# Tuning a minibinder against the sulfurtransferase RDL2

A tyrosine caps one helix of the site considered here, on a surface where leucines lie among charged side chains and proline-containing loops. The target was the mitochondrial thiosulfate sulfurtransferase RDL2 from Saccharomycetaceae, and the binder was a 94-residue minibinder. All structures and changes in binding below were computed, and none was measured.

Target sequence: MFKHSTGILSRTVSARSPTLVLRTFTTKAPKIYTFDQVRNLVEHPNDKKLLVDVREPKEVKDYKMPTTINIPVNSAPGALGLPEKEFHKVFQFAKPPHDKELIFLCAKGVRAKTAEELARSYGYENTGIYPGSITEWLAKGGADVKPKK

Starting binder: GVNVDEWSEEELRKLMELIPPIVDKYKGYVFEDEFERNAFNRMKYLNGDYPMLLEETGGDEAKALAIIRRRMRIVFRQDPRMGEFFERLYRRAQ

Computed backbone of the complex, before any changes:
């Protein structure tokens, strides 16, 4: 039965890290952000944290929260899995580094939860969600909030 | 609705084999229906994910498919029509 003898047992002690794959199964919970915490981040930008608006571009056109990047979860659900060069080609900005905290928001918080779970599956283990999202932001006067530096 | 955990590994592997020719066939097509557009975008990302996961797992198909299953579970939970879409796709190819 020589057809079943494959050399798959090669001892490739590869530099590939199975740890990265295993880390995508962690159960770490995202940090939940309030309006005031997000307002503080917009007013005082923090290079360790990144606000990610996962709404579609048409929605962002009506109002863009300052300091956000836009990674639409419905049209680009696997964006954070793209190689850096492909991500940059598609989005025209740099793919977020894995050591940055990504804080997801959308219109009402529902898409943000999906985006956060997908991000963790792509190896982004430091995540947050702003559940109130754009709806709460605008209702509480967020449209007037700007970086203060 | 459709529970992706009830799919066998073989069924999931066959689904992954069906996706590349569909993505190629509809390359550049403009879907006017929002659900169809979203479903096609998910197929496009799965088309890229599976080969990359095979490489990252050292050719371990079972591990790669387990990660695919987790990602599909997330999406199906958000929109149950998505699970029905992928099931119909698989059944039509039989």
């Amino acid at each position: 039965m020589f057809k079943h003898s494959t050399g798959i047992l090669s001892r490739t002690v590869s530099a590939r890290s199975p740890t990265l794959v295993l880390r995508t199964f962690t159960t770490k919970a995202p940090k939940i952000y309030t309006f005031d915490q997000v307002r503080n981040l917009v007013e005082h930008p923090n290079d360790k944290k990144l606000l990610v608006d996962v709404r579609e571009p048409k929605e962002v056109k009506d109002y863009k929260m300052p300091t956000t990047i836009n990674i639409p979860v419905n049209s680009a659900p696997g964006a954070l899995g793209l190689p850096e060069k492909e991500f940059h080609k598609v989005f025209q900005f740099a793919k977020p580094p894995h050591d940055k905290e990504l804080i997801f928001l959308c219109a009402k918080g529902v898409r943000a939860k999906t985006a956060e779970e997908l991000a963790r599956s792509y190896g982004y283990e430091n995540t947050g969600i702003y559940p109130g999202s754009i709806t709460e932001w605008l209702a509480k006067g967020g449209a007037d909030v700007k970086p203060k530096k | 609705g459709v529970n992706v955990d009830e799919w066998s590994e073989e069924e999931l592997r066959k689904l992954m084999e069906l996706i590349p020719p569909i993505v190629d066939k509809y390359k550049g097509y403009v879907f006017e229906d929002e659900f169809e557009r979203n479903a096609f975008n998910r197929m496009k990302y799965l088309n890229g994910d599976y080969p990359m996961l095979l490489e990252e797992t050292g050719g371990d198909e079972a591990k790669a498919l387990a990660i695919i299953r987790r990602r599909m579970r997330i999406v199906f939970r958000q929109d149950p029509r998505m699970g029905e879409f992928f099931e119909r796709l698989y059944r039509r190819a039989q």

The starting design, which the model could not place reliably on the target, served as the first running best. Each step mutated the running best and was compared with it.

## Step 1: R77M

R77M, in binder helix 3, ranked worse. Methionine kept a long, flexible side chain but gave up arginine's positive charge. Neither version had a dependable pose, so the loss could not be traced to a contact, and R77 stayed.

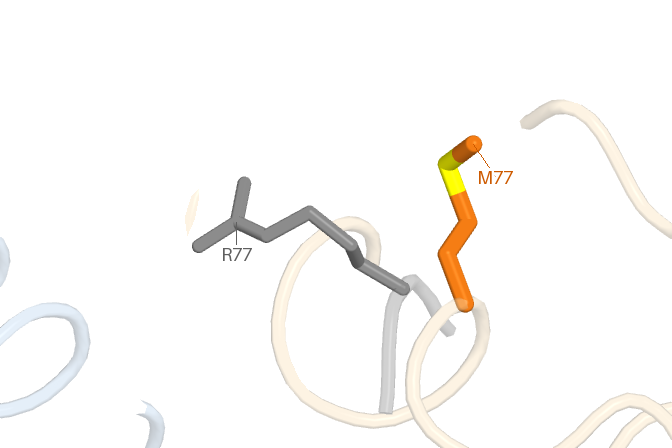
R77M with the old binder laid onto the new pose and no target residue near enough to draw; close-ups show old side chains in gray, new ones in orange and target residues in blue. The close-ups each come from a single predicted structure, whose polar contacts are dashed; only those that persist from model to model count as bonds in the text.

## Step 2: R42L/R71W

The pair R42L/R71W was predicted to weaken binding. It replaced arginines in helices 2 and 3 with hydrophobic residues, which generally pay off only when they find a surface to bury against. The binder's placement remained uncertain, and both mutations were dropped.

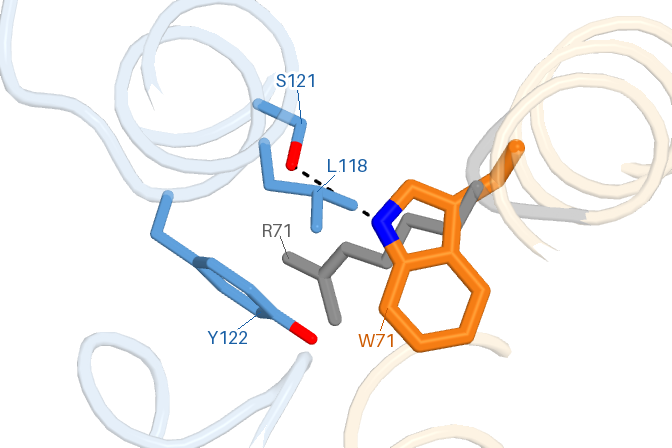
R71W with target residues L118, S121 and Y122.

## Step 3: I74F/Q78S

I74F/Q78S gave a predicted loss. One turn apart on helix 3, a branched aliphatic residue became an aromatic ring and a long amide became a short hydroxyl. No credible docking emerged to show which mattered, and the pair was discarded.

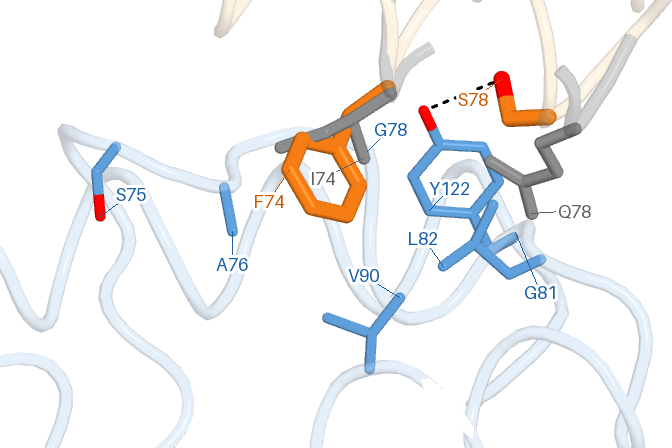
I74F/Q78S, with the old binder laid onto the new pose, among target residues including S75, L82 and Y122.

## Step 4: N38H/R71L

With N38H/R71L, the design was less likely to bind, by the model. Helix 2 traded a small amide for an imidazole ring, while helix 3 lost arginine's charge and hydrogen-bond donors. The pose was still unresolved, and neither mutation was kept.

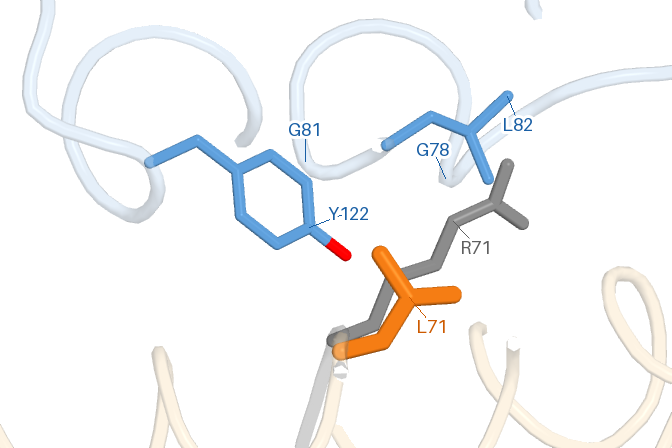
R71L, with the old binder laid onto the new pose, beside target G78, G81, L82 and Y122.

## Step 5: N41D

N41D ranked worse than the running best. Aspartate has almost the same shape as asparagine, but it put a negative charge on helix 2 and removed a side-chain hydrogen-bond donor. Either could have mattered, though there was no reliable pose to check.

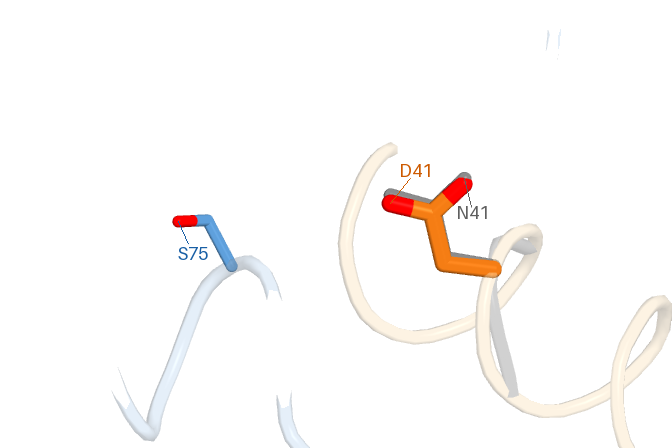
N41D, with the old binder laid onto the new pose, near target S75.

## Step 6: N41H

At the same position, N41H was predicted to bind worse. Histidine can still donate a hydrogen bond, but from a bulkier ring with different geometry. Docking stayed uncertain. With both replacements losing, a reasonable inference was that the small, neutral amide suited this position, and N41 was retained.

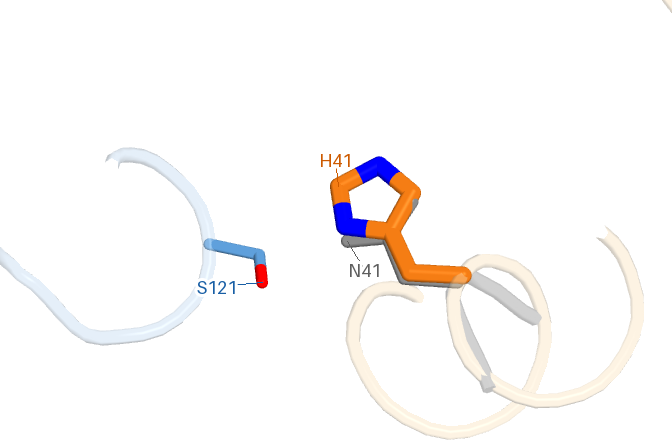
N41H, with the old binder laid onto the new pose, near target S121.

## Step 7: Y45D

Y45D brought a predicted loss. It exchanged a broad aromatic surface on helix 2 for a short carboxylate, which is costly to bury and less favorable in a helix. No trustworthy contacts were available to test those explanations. The tyrosine stayed.

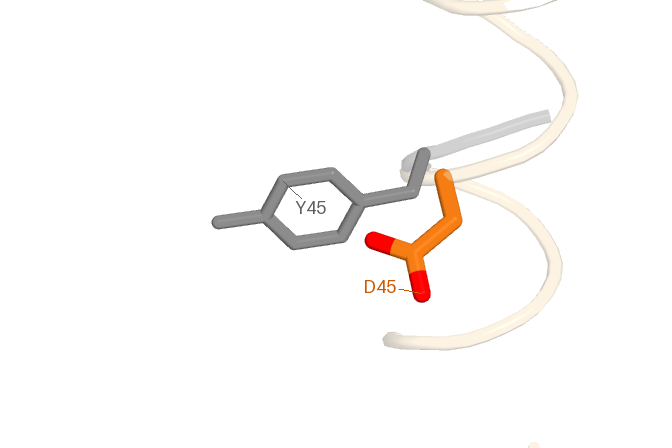
Y45D, with the old binder laid onto the new pose and no target residue close enough to draw.

## Step 8: R42N/R71Y

R42N/R71Y ranked below the running best. Position 42 became short and polar, and position 71 became an aromatic residue with a hydroxyl. As in step 2, two positive charges left together and no settled pose appeared, so the individual effects were unknown. Both arginines remained.

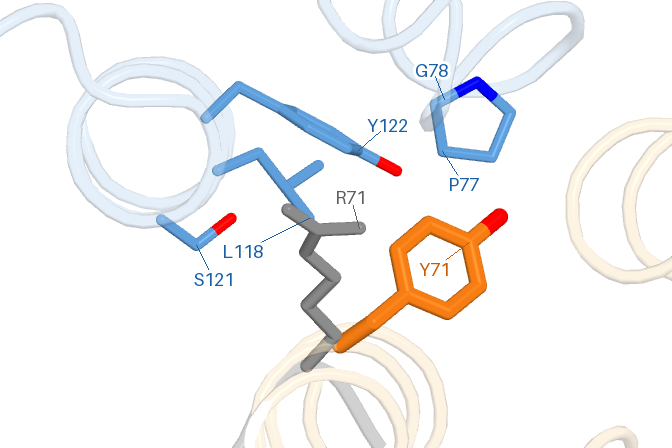
R71Y with target P77, G78, L118, S121 and Y122.

## Step 9: N41H/R71S

The model judged N41H/R71S less likely to bind. Serine removed most of the reach of position 71, along with its charge, and the binder still lacked a convincing placement. N41H had already lost alone, so this said little about the serine. The pair was set aside.

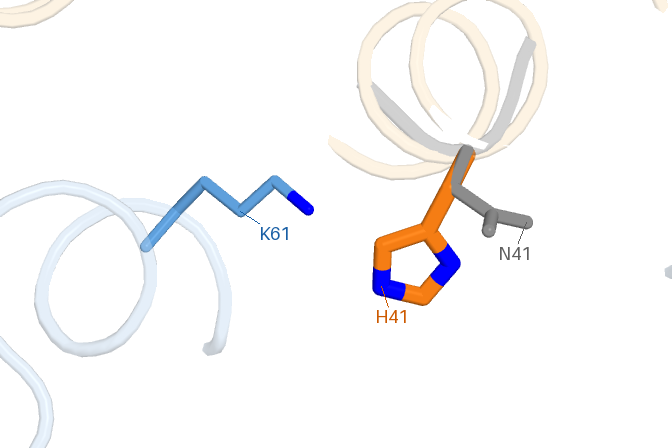
N41H, with the old binder laid onto the new pose, near target K61.

## Step 10: I67H

I67H was predicted to weaken binding. A polar ring replaced a hydrophobic side chain in helix 3, which might have disturbed packing within the binder or against the target. The uncertain poses could not distinguish these, and the starting design remained the running best.

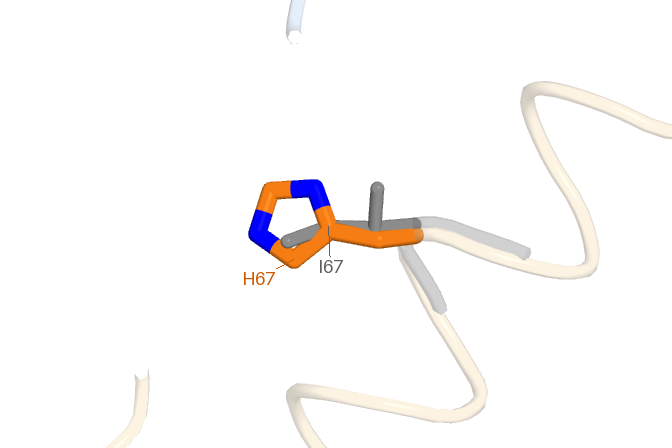
I67H, with the old binder laid onto the new pose and no target residue within drawing range.

## Step 11: G48R

G48R produced a large predicted gain. The glycine version had no dependable pose, whereas this one docked with binder R48, on helix 2, resting against target L82 and forming a salt bridge to target E86.

Arginine suits such a patch because its hydrocarbon stem can cover a leucine while its charged tip reaches an acid. Glycine offers neither, and replacing it may also have steadied the helix. This design became the running best.

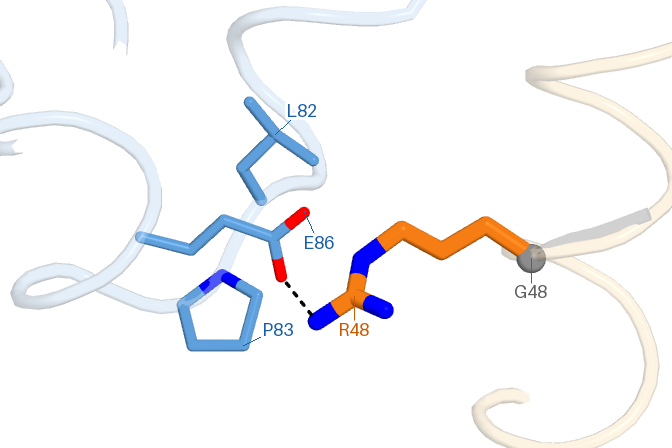
G48R with target L82, P83 and E86.

## Step 12: E56Y/R70K

E56Y/R70K ranked far worse, and the model could no longer place the binder with confidence. Binder E56, on helix 2, had only grazed target S17, P18 and V21. Binder R70, on helix 3, had lain against target S121, close to the like charge of target R120.

Lysine kept that charge while losing arginine's flat, multi-donor head, and tyrosine added bulk at the edge of the interface. Either might have unsettled the pose. Neither was tested alone, and both were dropped.

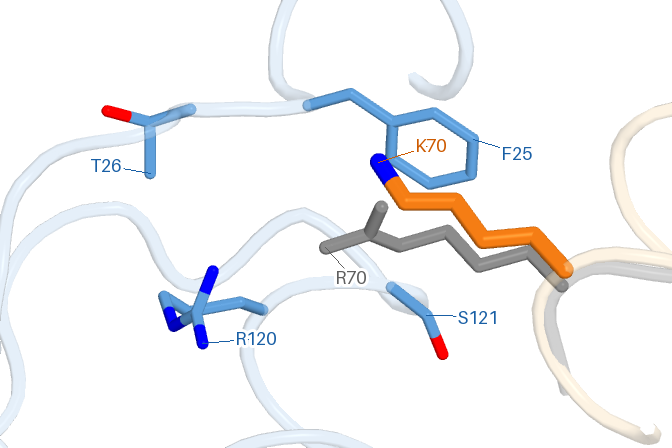
R70K, with the variant laid onto the earlier design's pose, beside target F25, T26, R120 and S121.

## Step 13: I74V

I74V was predicted to bind worse. From helix 3, both isoleucine and valine packed against target T114, E117 and L118, although the pose shifted. Valine is one carbon smaller, so it probably filled the space against this target helix less snugly. I74 was kept.

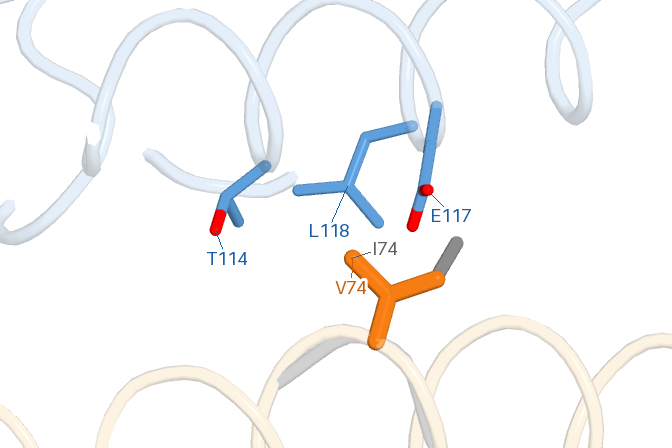
I74V, with the old binder laid onto the new pose, against target T114, E117 and L118.

## Step 14: G1N/E55R

G1N/E55R ranked better. Neither the binder's N-terminal residue nor position 55 in helix 2 touched the target consistently, before or after, so direct contacts did not explain the result. The pose moved, perhaps through an indirect effect of the charge reversal or the altered terminus. Both mutations entered the running best.

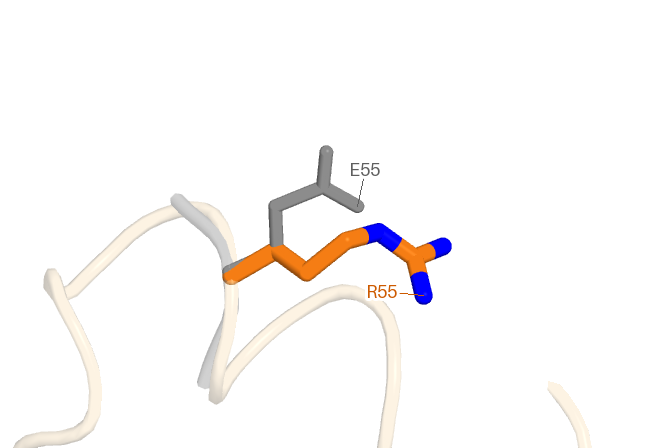
E55R, with no target residue close enough to draw.

## Step 15: R77E

For R77E, the predicted loss was large. Binder R77 had formed a salt bridge from helix 3 to target E117. Glutamate made no lasting target contact, and the pose shifted.

The mutation likely replaced an attraction with a repulsion. Neutral methionine had also lost here in step 1, though in a design without a clear pose, and both results fitted a preference for positive charge. R77 stayed.

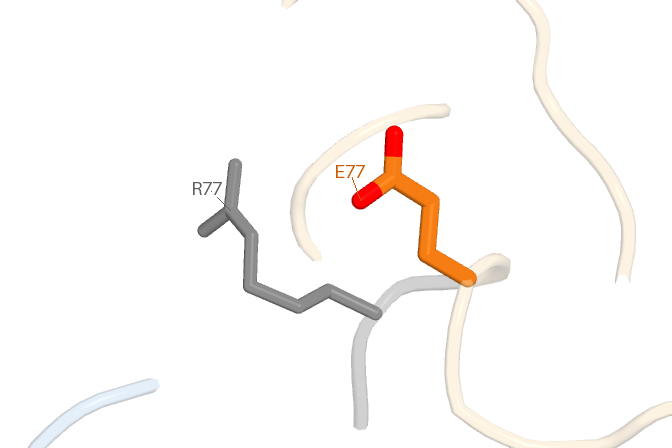
R77E, with the old binder laid onto the new pose and no target residue near enough to show.

## Step 16: R42F/P51E

R42F/P51E, both in helix 2, was predicted to strengthen binding. Like the arginine before it, F42 packed against target P77, and aromatic rings often stack well on proline. Position 51 had no consistent target contact in either form, but removing a proline may have regularized the helix.

The pose shifted, bringing binder N38 against target S75 and binder E34 near target E56, a like charge. Neither mutation could be credited alone, and both were carried forward.

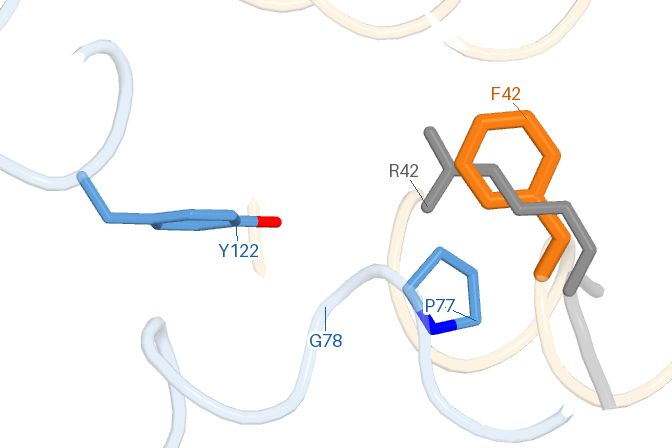
R42F with target P77, G78 and Y122.

## The resulting design

The overall best carried G1N/R42F/G48R/P51E/E55R. It ranked far better than the start and had a confidently predicted interface.

Final binder: NVNVDEWSEEELRKLMELIPPIVDKYKGYVFEDEFERNAFNFMKYLNRDYEMLLRETGGDEAKALAIIRRRMRIVFRQDPRMGEFFERLYRRAQ

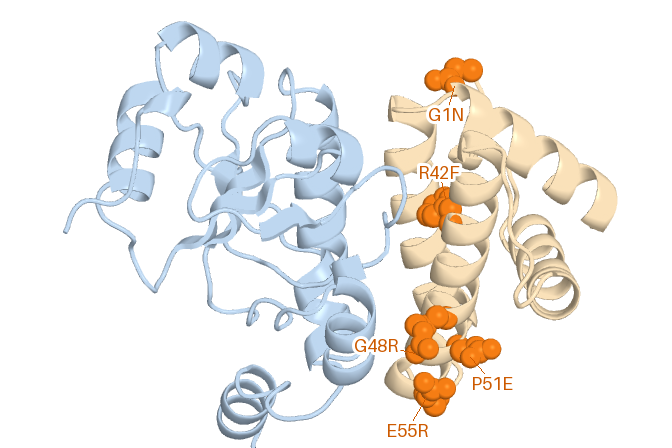
The final complex, with the target in pale blue, the binder in pale orange and side chains that differ from the start as orange spheres.

## What this target wants from a binder

The predictions favored two helices sharing the work. On binder helix 2, the clearest preference was for a long, positive side chain at 48, covering target L82 and pairing with E86. The aromatic binder residues F42 and Y45 lay on the target loop around P77, with Y45 extending to L82. Binder N41 hydrogen-bonded to the backbone of target S75, which may explain the preference for its small amide. Contacts never probed by mutation included binder E34 with target K58 and binder D49 with target Y122.

On helix 3, the model preferred isoleucine at 74 against target T114, E117 and L118, and arginine at 77 opposite target E117. Binder R71 lay along target L118, S121 and Y122 and hydrogen-bonded to S121. Binder R70 hydrogen-bonded to the backbone of target T24, and binder Q78 to target N74 and T114. These three were changed only in pairs, so the case for long polar side chains there rested mainly on the modelled structure.

The predictions argued against an acid or methionine at binder position 77, a smaller side chain at 74, aspartate at 45, aspartate or histidine at 41, and histidine at 67. Above all, they favored positive charges facing target E86 and E117, with close hydrophobic packing on the nearby leucines.